Designing an antibody Fv against a cupin domain protein

Target, a cupin type-2 domain-containing protein from the TACK group (residues unprefixed): MLSFQLDSLQSKELSKDVLVRLVHGTELTLNYFELKNQDVKIQFHTHPVEHLVVVLEGKLEFIFETQKLILKKKDCLFVPAKTRHTAQVINGPVKALEIYPAAKDEYYNK

Starting Fv (heavy and light chains prefixed H: and L:, each numbered sequentially): VH: EVQLQQSGAELVKPGASVKLSCTASGFTFQVSAMHWVKQRPEKGLEWIGRILPYNGRTKYDPKFQDKATITADTSSNTAYLQLSSLTSEDTAVYYCAGQEFFALDYWGQGTTLTVSS VL: DIQMTQSPASLSASVGETVTITCRASGNIYGKLAWYQQKQGKSPQLLVYNANSLEDGVPSRFSGSGSGTQYSLKINSLQPEDFGSYYCQHYLSSPWTFGGGTKLEIK

Backbone model:
Amino acid sequence: MLSFQLDSLQSKELSKDVLVRLVHGTELTLNYFELKNQDVKIQFHTHPVEHLVVVLEGKLEFIFETQKLILKKKDCLFVPAKTRHTAQVINGPVKALEIYPAAKDEYYNK
Amino acid sequence: EVQLQQSGAELVKPGASVKLSCTASGFTFQVSAMHWVKQRPEKGLEWIGRILPYNGRTKYDPKFQDKATITADTSSNTAYLQLSSLTSEDTAVYYCAGQEFFALDYWGQGTTLTVSS
Amino acid sequence: DIQMTQSPASLSASVGETVTITCRASGNIYGKLAWYQQKQGKSPQLLVYNANSLEDGVPSRFSGSGSGTQYSLKINSLQPEDFGSYYCQHYLSSPWTFGGGTKLEIK
Repeated sequence: MLSFQLDSLQSKELSKDVLVRLVHGTELTLNYFELKNQDVKIQFHTHPVEHLVVVLEGKLEFIFETQKLILKKKDCLFVPAKTRHTAQVINGPVKALEIYPAAKDEYYNK
Repeated sequence: EVQLQQSGAELVKPGASVKLSCTASGFTFQVSAMHWVKQRPEKGLEWIGRILPYNGRTKYDPKFQDKATITADTSSNTAYLQLSSLTSEDTAVYYCAGQEFFALDYWGQGTTLTVSS
Repeated sequence: DIQMTQSPASLSASVGETVTITCRASGNIYGKLAWYQQKQGKSPQLLVYNANSLEDGVPSRFSGSGSGTQYSLKINSLQPEDFGSYYCQHYLSSPWTFGGGTKLEIK
């Protein structure tokens, strides 16, 4: 059993006003991220595995090739594997969880 | 300040076993992953495997699966690498490395293992 | 398993020069790539993660780039402290693998 407090985790600043905190489980990785500034934008990217996103605070827009989705507090989104997307802050600061299969378990990348 | 302190150099004979240690401080050991990396003289880096300290689960490169056993003790924040049936090919520097974020964020000072008849 | 092919294996350059080291993955690694620096007699140190993000404390003359299977580390205006060995490494899937390394020597 492992329990922890999100705000007590060590943080790393990926870029200006983008903080991450990671927990490495056996099957899942959790990323608690903060976007501190109203003008933060995440560049287009893809992931080899599905991600679950849960917004805890603020509003975050996800932009896919085919649609845009705005997530606010308690909104959740499954982003399918290999789906190109970007995100930007609509109403910040944003605090959110990103949960995905542990990268060290390669069940999804045959 | 993060520190990974490794055990001292070892000189051993072929066929023996050895257990190397790596003690961590300055980060949350239980939510991290601990890795071991081999470097032979004038050769590159080889990933051996990693352990999740909170439950002891491991992954290995297949070429080390029958050579290496990685363990951890969360009460002492220490990871271990046991190497069995030593040969001259096991002569190397062995690093522990801590993964708190995405890559190998923290590295120990290395432990030199010499396997000599 | 994903293999990393790093080039060149060795490189001689003068202080003030700009150098580029490349790394090719045998399959898409989705930007899950790190660069490490190892100075003579020292342990490796993380320079770049996620292909293009600088680790804290790394000088801005270092930059990483690439996507898919092709990645590069660029060092602008080489300084005396930059000489040593450089390794790329993917962390997409087990096993994690390193490139063969690049030894950067002063000319």

All structures here are predicted, and the binding outcomes were computed from their interfaces rather than measured.

1. The first candidate was H:L52M+H:F101Y+L:L92F. H:L52 had rested on T26, H:F101 had lain along Q10, S11 and K12, and L:L92 had grazed P48 and A103. The combination was expected to reduce affinity, so the starting Fv remained the parent sequence. Methionine shifted to H24, L:F92 met P48, and tyrosine added hydrogen bonds to the Q10 and S11 backbone. These contacts did not explain the setback.

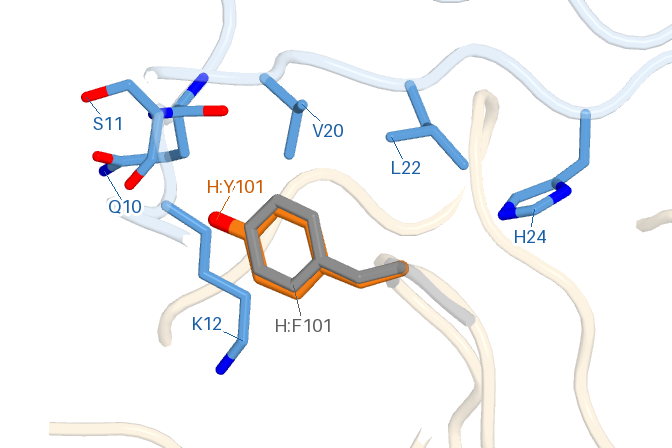
H:F101Y near Q10, S11, K12 and H24, with the old side chain gray, the new one orange and target residues blue. Dashes in these pictures mark polar contacts in a single prediction; the description keeps to bonds found in a majority of the models.

2. H:G26S+H:Q30N+L:Y30L changed a glycine brushing Q10, a glutamine against L2 and a tyrosine covering H47 and P48. Affinity was expected to fall sharply, and the candidate was dropped. No reliable binding pose emerged. Leucine may have been a poor substitute for an aromatic ring against histidine and proline, though it was not tested alone.

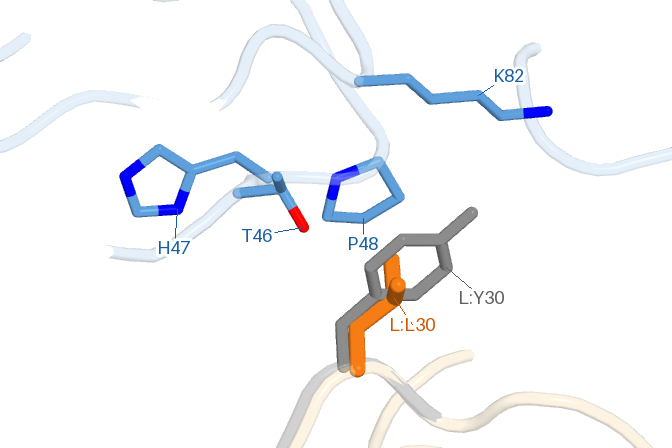
L:Y30L laid onto the parent's pose, near T46, H47 and P48.

3. In H:Q99Y+H:F102V, the glutamine had touched H24 and the phenylalanine had covered L14, V20 and L22. This pair was expected to reduce affinity greatly and was set aside. The Fv could not be placed with confidence, perhaps because valine was too short to span that hydrophobic patch, or because tyrosine crowded H24.

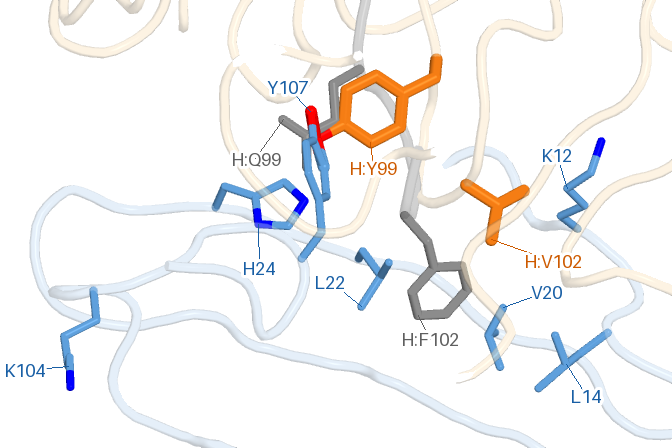
H:F102V and H:Q99Y near L14, V20, L22 and H24.

4. H:L52H+L:S93V replaced the leucine on T26 and a serine that only skimmed A103 and N109. The candidate was expected to enhance affinity and became the parent sequence. Histidine lay against H24, G25 and T26 and hydrogen-bonded to the G25 backbone, while valine reached K104, D105 and Y108. Either gain could have outweighed the lost hydrogen bond between H:N55 and T26.

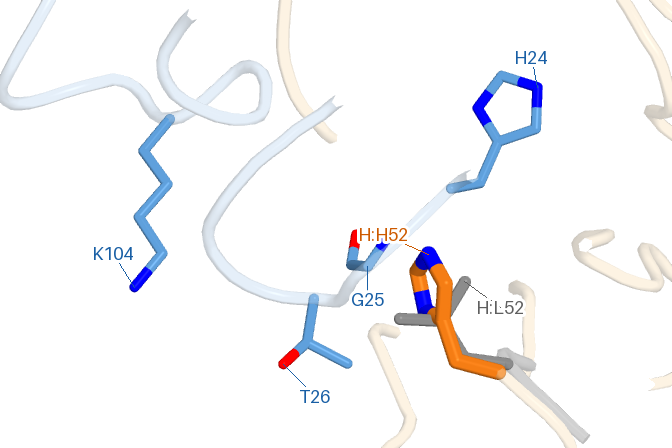
H:L52H beside H24, G25 and T26.

5. Next came H:Q30D+H:V31F+H:Q99V. H:Q30 had grazed L2, H:Q99 had touched H24, and H:V31 had nestled among L2, L9 and V23 while bonding backbone to backbone with H24. A large reduction in affinity was expected, leaving the parent unchanged. There was no trustworthy pose to inspect, but phenylalanine may have been too bulky for the valine's niche.

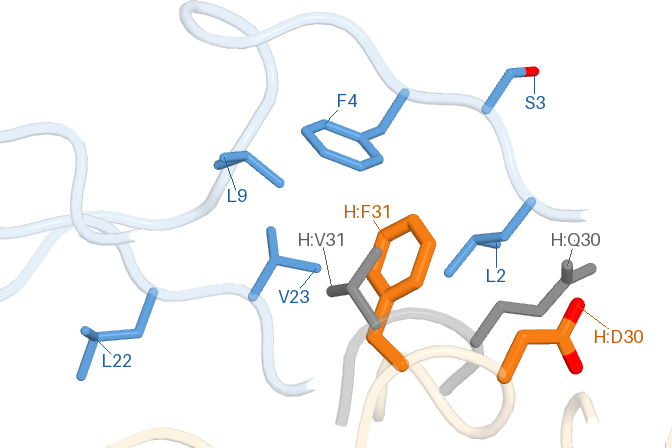
H:V31F and H:Q30D near L2, F4, L9 and V23.

6. H:A33V+H:K59W+L:S53K altered two heavy-chain residues without consistent target contact and a serine at the edge of L14. Together the mutations were expected to enhance affinity, and all were carried forward. Valine met H24, tryptophan lay against T26 and K104, and lysine leaned on L14. H:H52 moved its hydrogen bond to the H24 backbone, H:Y54 and H:N55 bonded to T26, and H:Q99 lost its H24 contact. The larger side chains plausibly filled unused space.

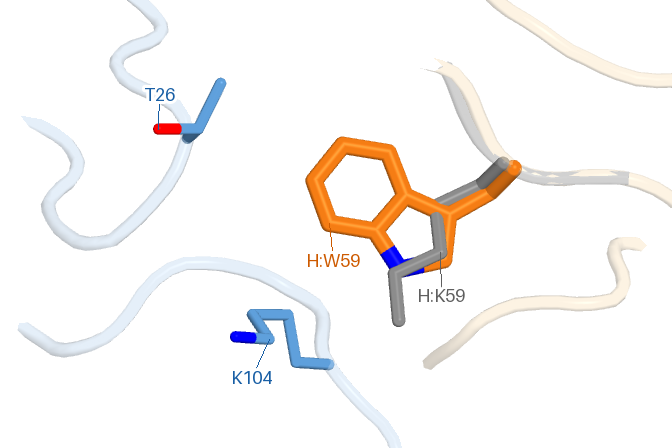
H:K59W with T26 and K104.

7. H:V33D+H:R50S+H:R57P removed the valine on H24 and two arginines. H:R50 had brushed A103, while H:R57 had touched T26 and formed a salt bridge with E27, despite sitting near the positive K104. Expected affinity dropped steeply, and the parent was retained. The pose was uncertain, with a broken salt bridge, a buried aspartate and a proline-distorted backbone all possible causes.

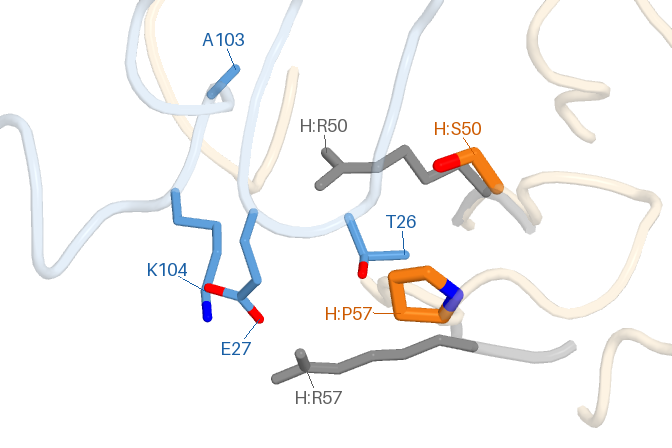
H:R57P and H:R50S laid onto the parent's pose, near T26, E27, A103 and K104.

8. L:Y30G+L:K32G+L:K53I exchanged the tyrosine on P48, a lysine with no stable partner and the lysine on L14. The set was expected to reduce affinity and was not kept. Neither glycine held a contact, isoleucine scarcely reached L14, and H:W59 lost K104. Uncovering P48 probably contributed, and two glycines may also have loosened the loop.

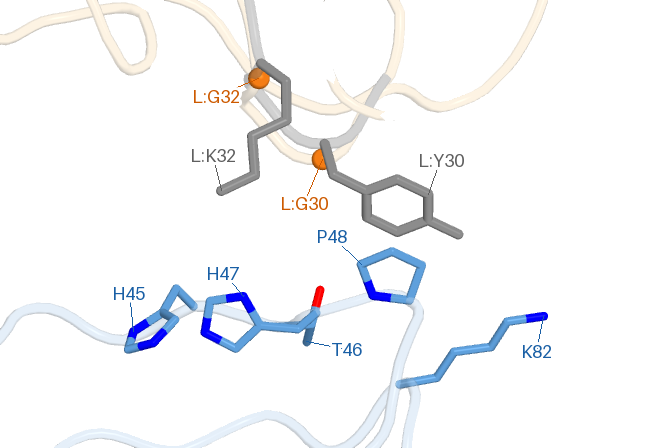
L:Y30G and L:K32G near T46, H47 and P48.

9. Before H:V33M+L:L92Q+L:S94T, the valine had sat on H24, the leucine on Y108, and the serine just within reach of A103 and D105. These mutations were expected to reduce affinity substantially and were discarded. No dependable complex was predicted. Methionine may have overfilled the space beside H24, or polar glutamine may have suited the Y108 ring less than leucine did.

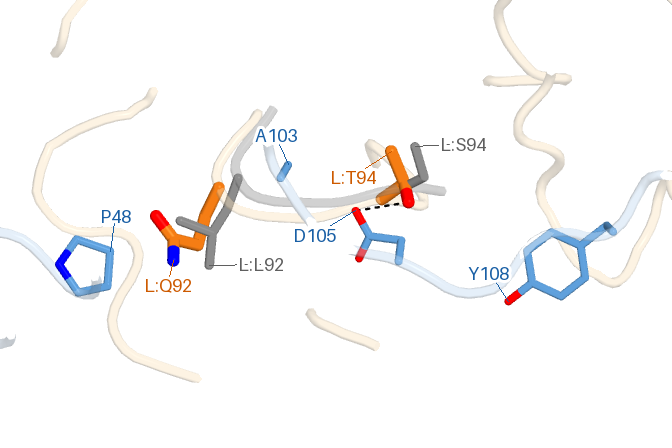
L:L92Q and L:S94T near P48, A103, D105 and Y108.

10. H:E100D+L:Y49K shortened a glutamate that had touched Q10 and bonded through its backbone to H24, and replaced a framework tyrosine lying on K12 and L14. Much lower affinity was expected, so the parent stood. The binding geometry was unresolved, but trading an aromatic surface for a positive charge beside K12 was a likely liability.

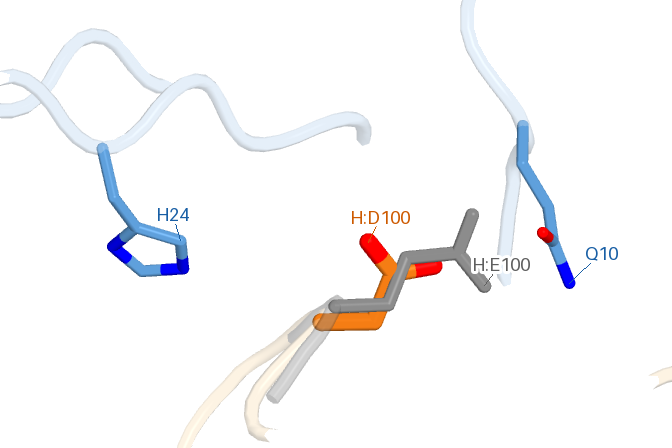
H:E100D with Q10 and H24.

11. With H:V31I+H:T58S+L:S94D, the outgoing valine had contacted L2, F4, L9, V23 and the H24 backbone. H:T58 had made no lasting contact, and L:S94 had skimmed A103 and D105. This candidate was expected to enhance affinity and took over as the parent sequence. L:D94 formed a backbone-to-backbone hydrogen bond with A103, whereas isoleucine touched only L2 and H:S58 still had no partner. The new bond may have helped, but the contacts did not fully explain the gain.

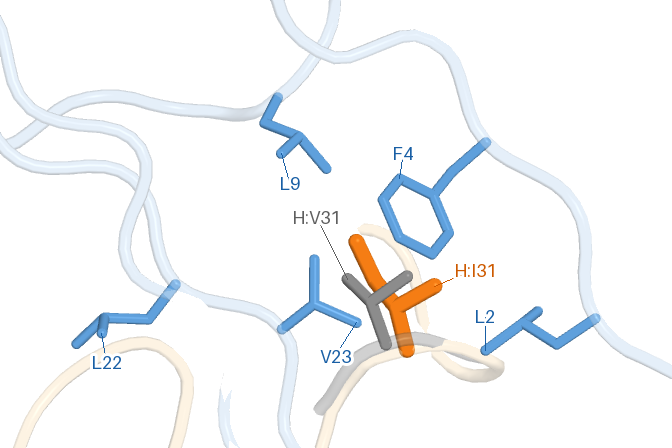
H:V31I near L2, F4, L9 and V23.

12. H:Y54E+H:D105E+L:N50Y changed a tyrosine spanning L2, G25 and T26 and bonded to the T26 backbone, plus two residues that grazed K12 and L14, respectively. The mutations were expected to reduce affinity markedly and went no further. H:E54 kept only L2, H:E105 had no consistent contact, and L:Y50 remained marginal. New hydrogen bonds from H:H52 and L:K53 apparently could not offset the packing lost at H:54, H:57 and L:93.

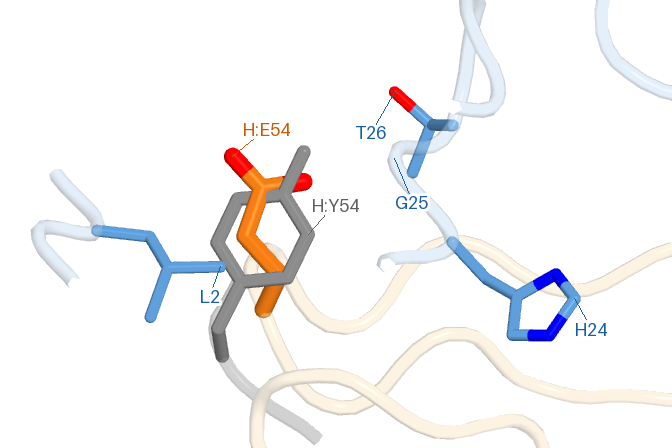
H:Y54E near L2, G25 and T26.

13. H:H52Y+H:Y54E+L:L92M replaced that same tyrosine, the leucine on Y108, and the histidine that had touched T26 and bonded to the H24 backbone. Predicted affinity fell far below that of the parent, which was kept. H:Y52 contacted G25 and T26 without the histidine's bond, and L:D94 lost its bond to A103, although methionine reached both P48 and Y108. H:E54 did hydrogen-bond to T26 here, suggesting that polar contacts alone could not replace the earlier fit.

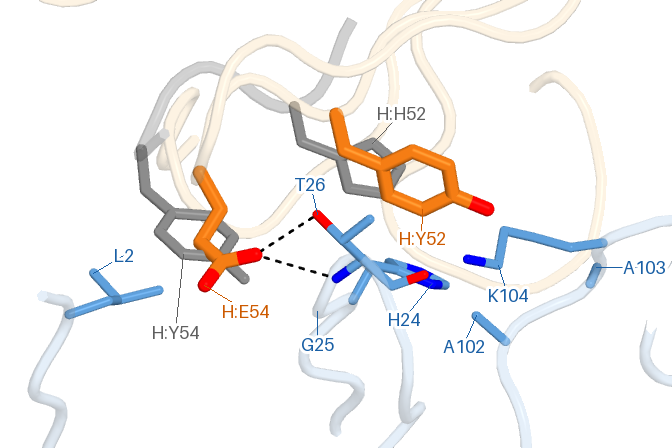
H:H52Y and H:Y54E near L2, H24, G25 and T26.

14. H:V33A+H:H52L+H:W59K restored three starting residues, removing the valine on H24, the histidine bonded to H24 and the tryptophan across T26 and K104. The reversion was expected to reduce affinity greatly and was not adopted. Alanine lost contact, leucine lay along H24 to T26 without a hydrogen bond, and lysine put a positive charge near K104. This supported the value of the three replaced residues as a group, without separating their contributions.

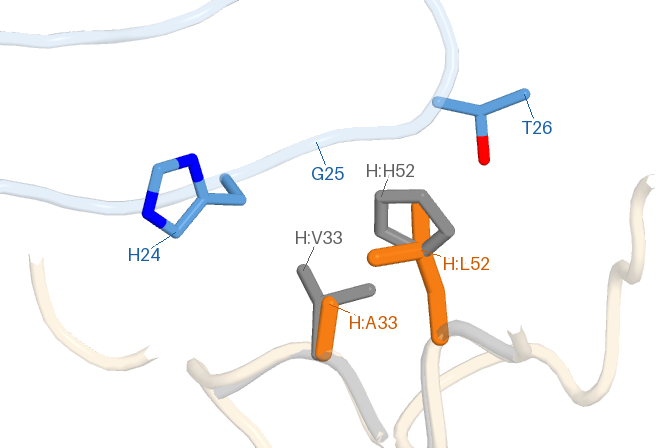
H:H52L and H:V33A beside H24, G25 and T26.

15. In H:Q99Y+H:F101V, the glutamine had rested on H24, and the phenylalanine had covered Q10, S11, K12 and L22 while its backbone bonded to H24. A severe loss of affinity was expected, and the parent stayed. No convincing pose was found. Valine probably could not match the ring's reach, but H:Q99Y, shared with candidate 3, could also have explained both results.

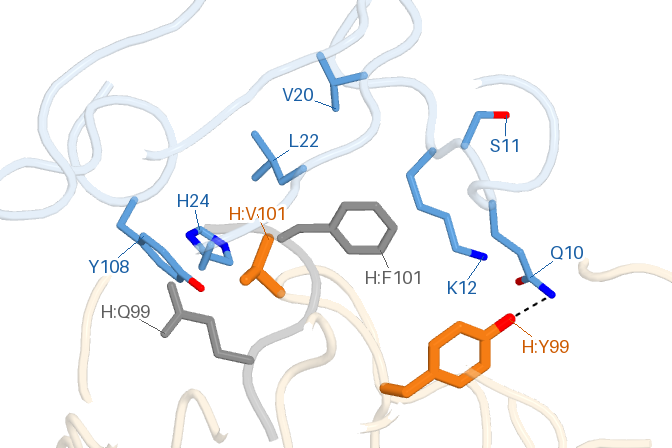
H:F101V and H:Q99Y near Q10, K12, L22 and H24.

Candidate 11 was the best overall, carrying H:V31I+H:A33V+H:L52H+H:T58S+H:K59W+L:S53K+L:S93V+L:S94D. Its interface was confidently predicted, and these mutations were expected to enhance affinity greatly over the starting Fv.

Final sequence: VH: EVQLQQSGAELVKPGASVKLSCTASGFTFQISVMHWVKQRPEKGLEWIGRIHPYNGRSWYDPKFQDKATITADTSSNTAYLQLSSLTSEDTAVYYCAGQEFFALDYWGQGTTLTVSS VL: DIQMTQSPASLSASVGETVTITCRASGNIYGKLAWYQQKQGKSPQLLVYNANKLEDGVPSRFSGSGSGTQYSLKINSLQPEDFGSYYCQHYLVDPWTFGGGTKLEIK

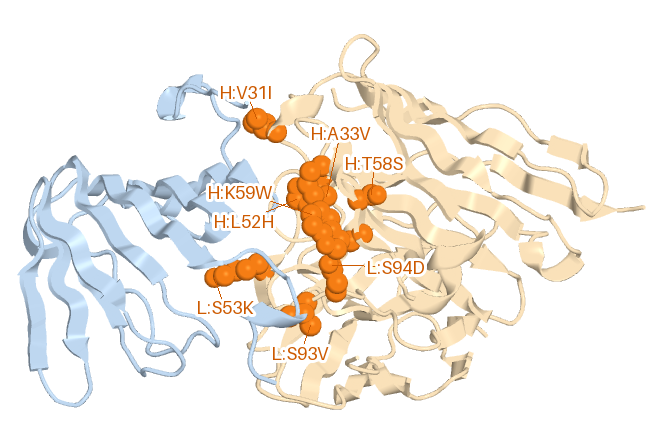
The final complex, with the target pale blue, the binder pale orange and side chains that differ from the start as orange spheres.

The predictions favored a binder that enclosed the target's H24 to E27 stretch. That meant a compact valine at H:33, a histidine at H:52 that both packed and hydrogen-bonded to the target backbone, aromatic rings at H:54 and H:59, and arginine at H:57 opposite E27. They also favored keeping glutamine at H:99 and phenylalanines at H:101 and H:102, the latter over the hydrophobic L14, V20 and L22. On the light chain, the preferred pattern was tyrosines at L:30 and L:49, glutamate at L:55 paired with K12, aliphatic side chains at L:92 and L:93 against Y108, and a backbone bond from L:94 to A103.

The predictions disfavored candidates that stripped out contacting aromatic rings, put bulky residues at H:31, H:33 or H:99, introduced acids at H:33 or H:54, or placed lysine beside K12 or K104. Because mutations always came in groups, each single-position preference remained an inference.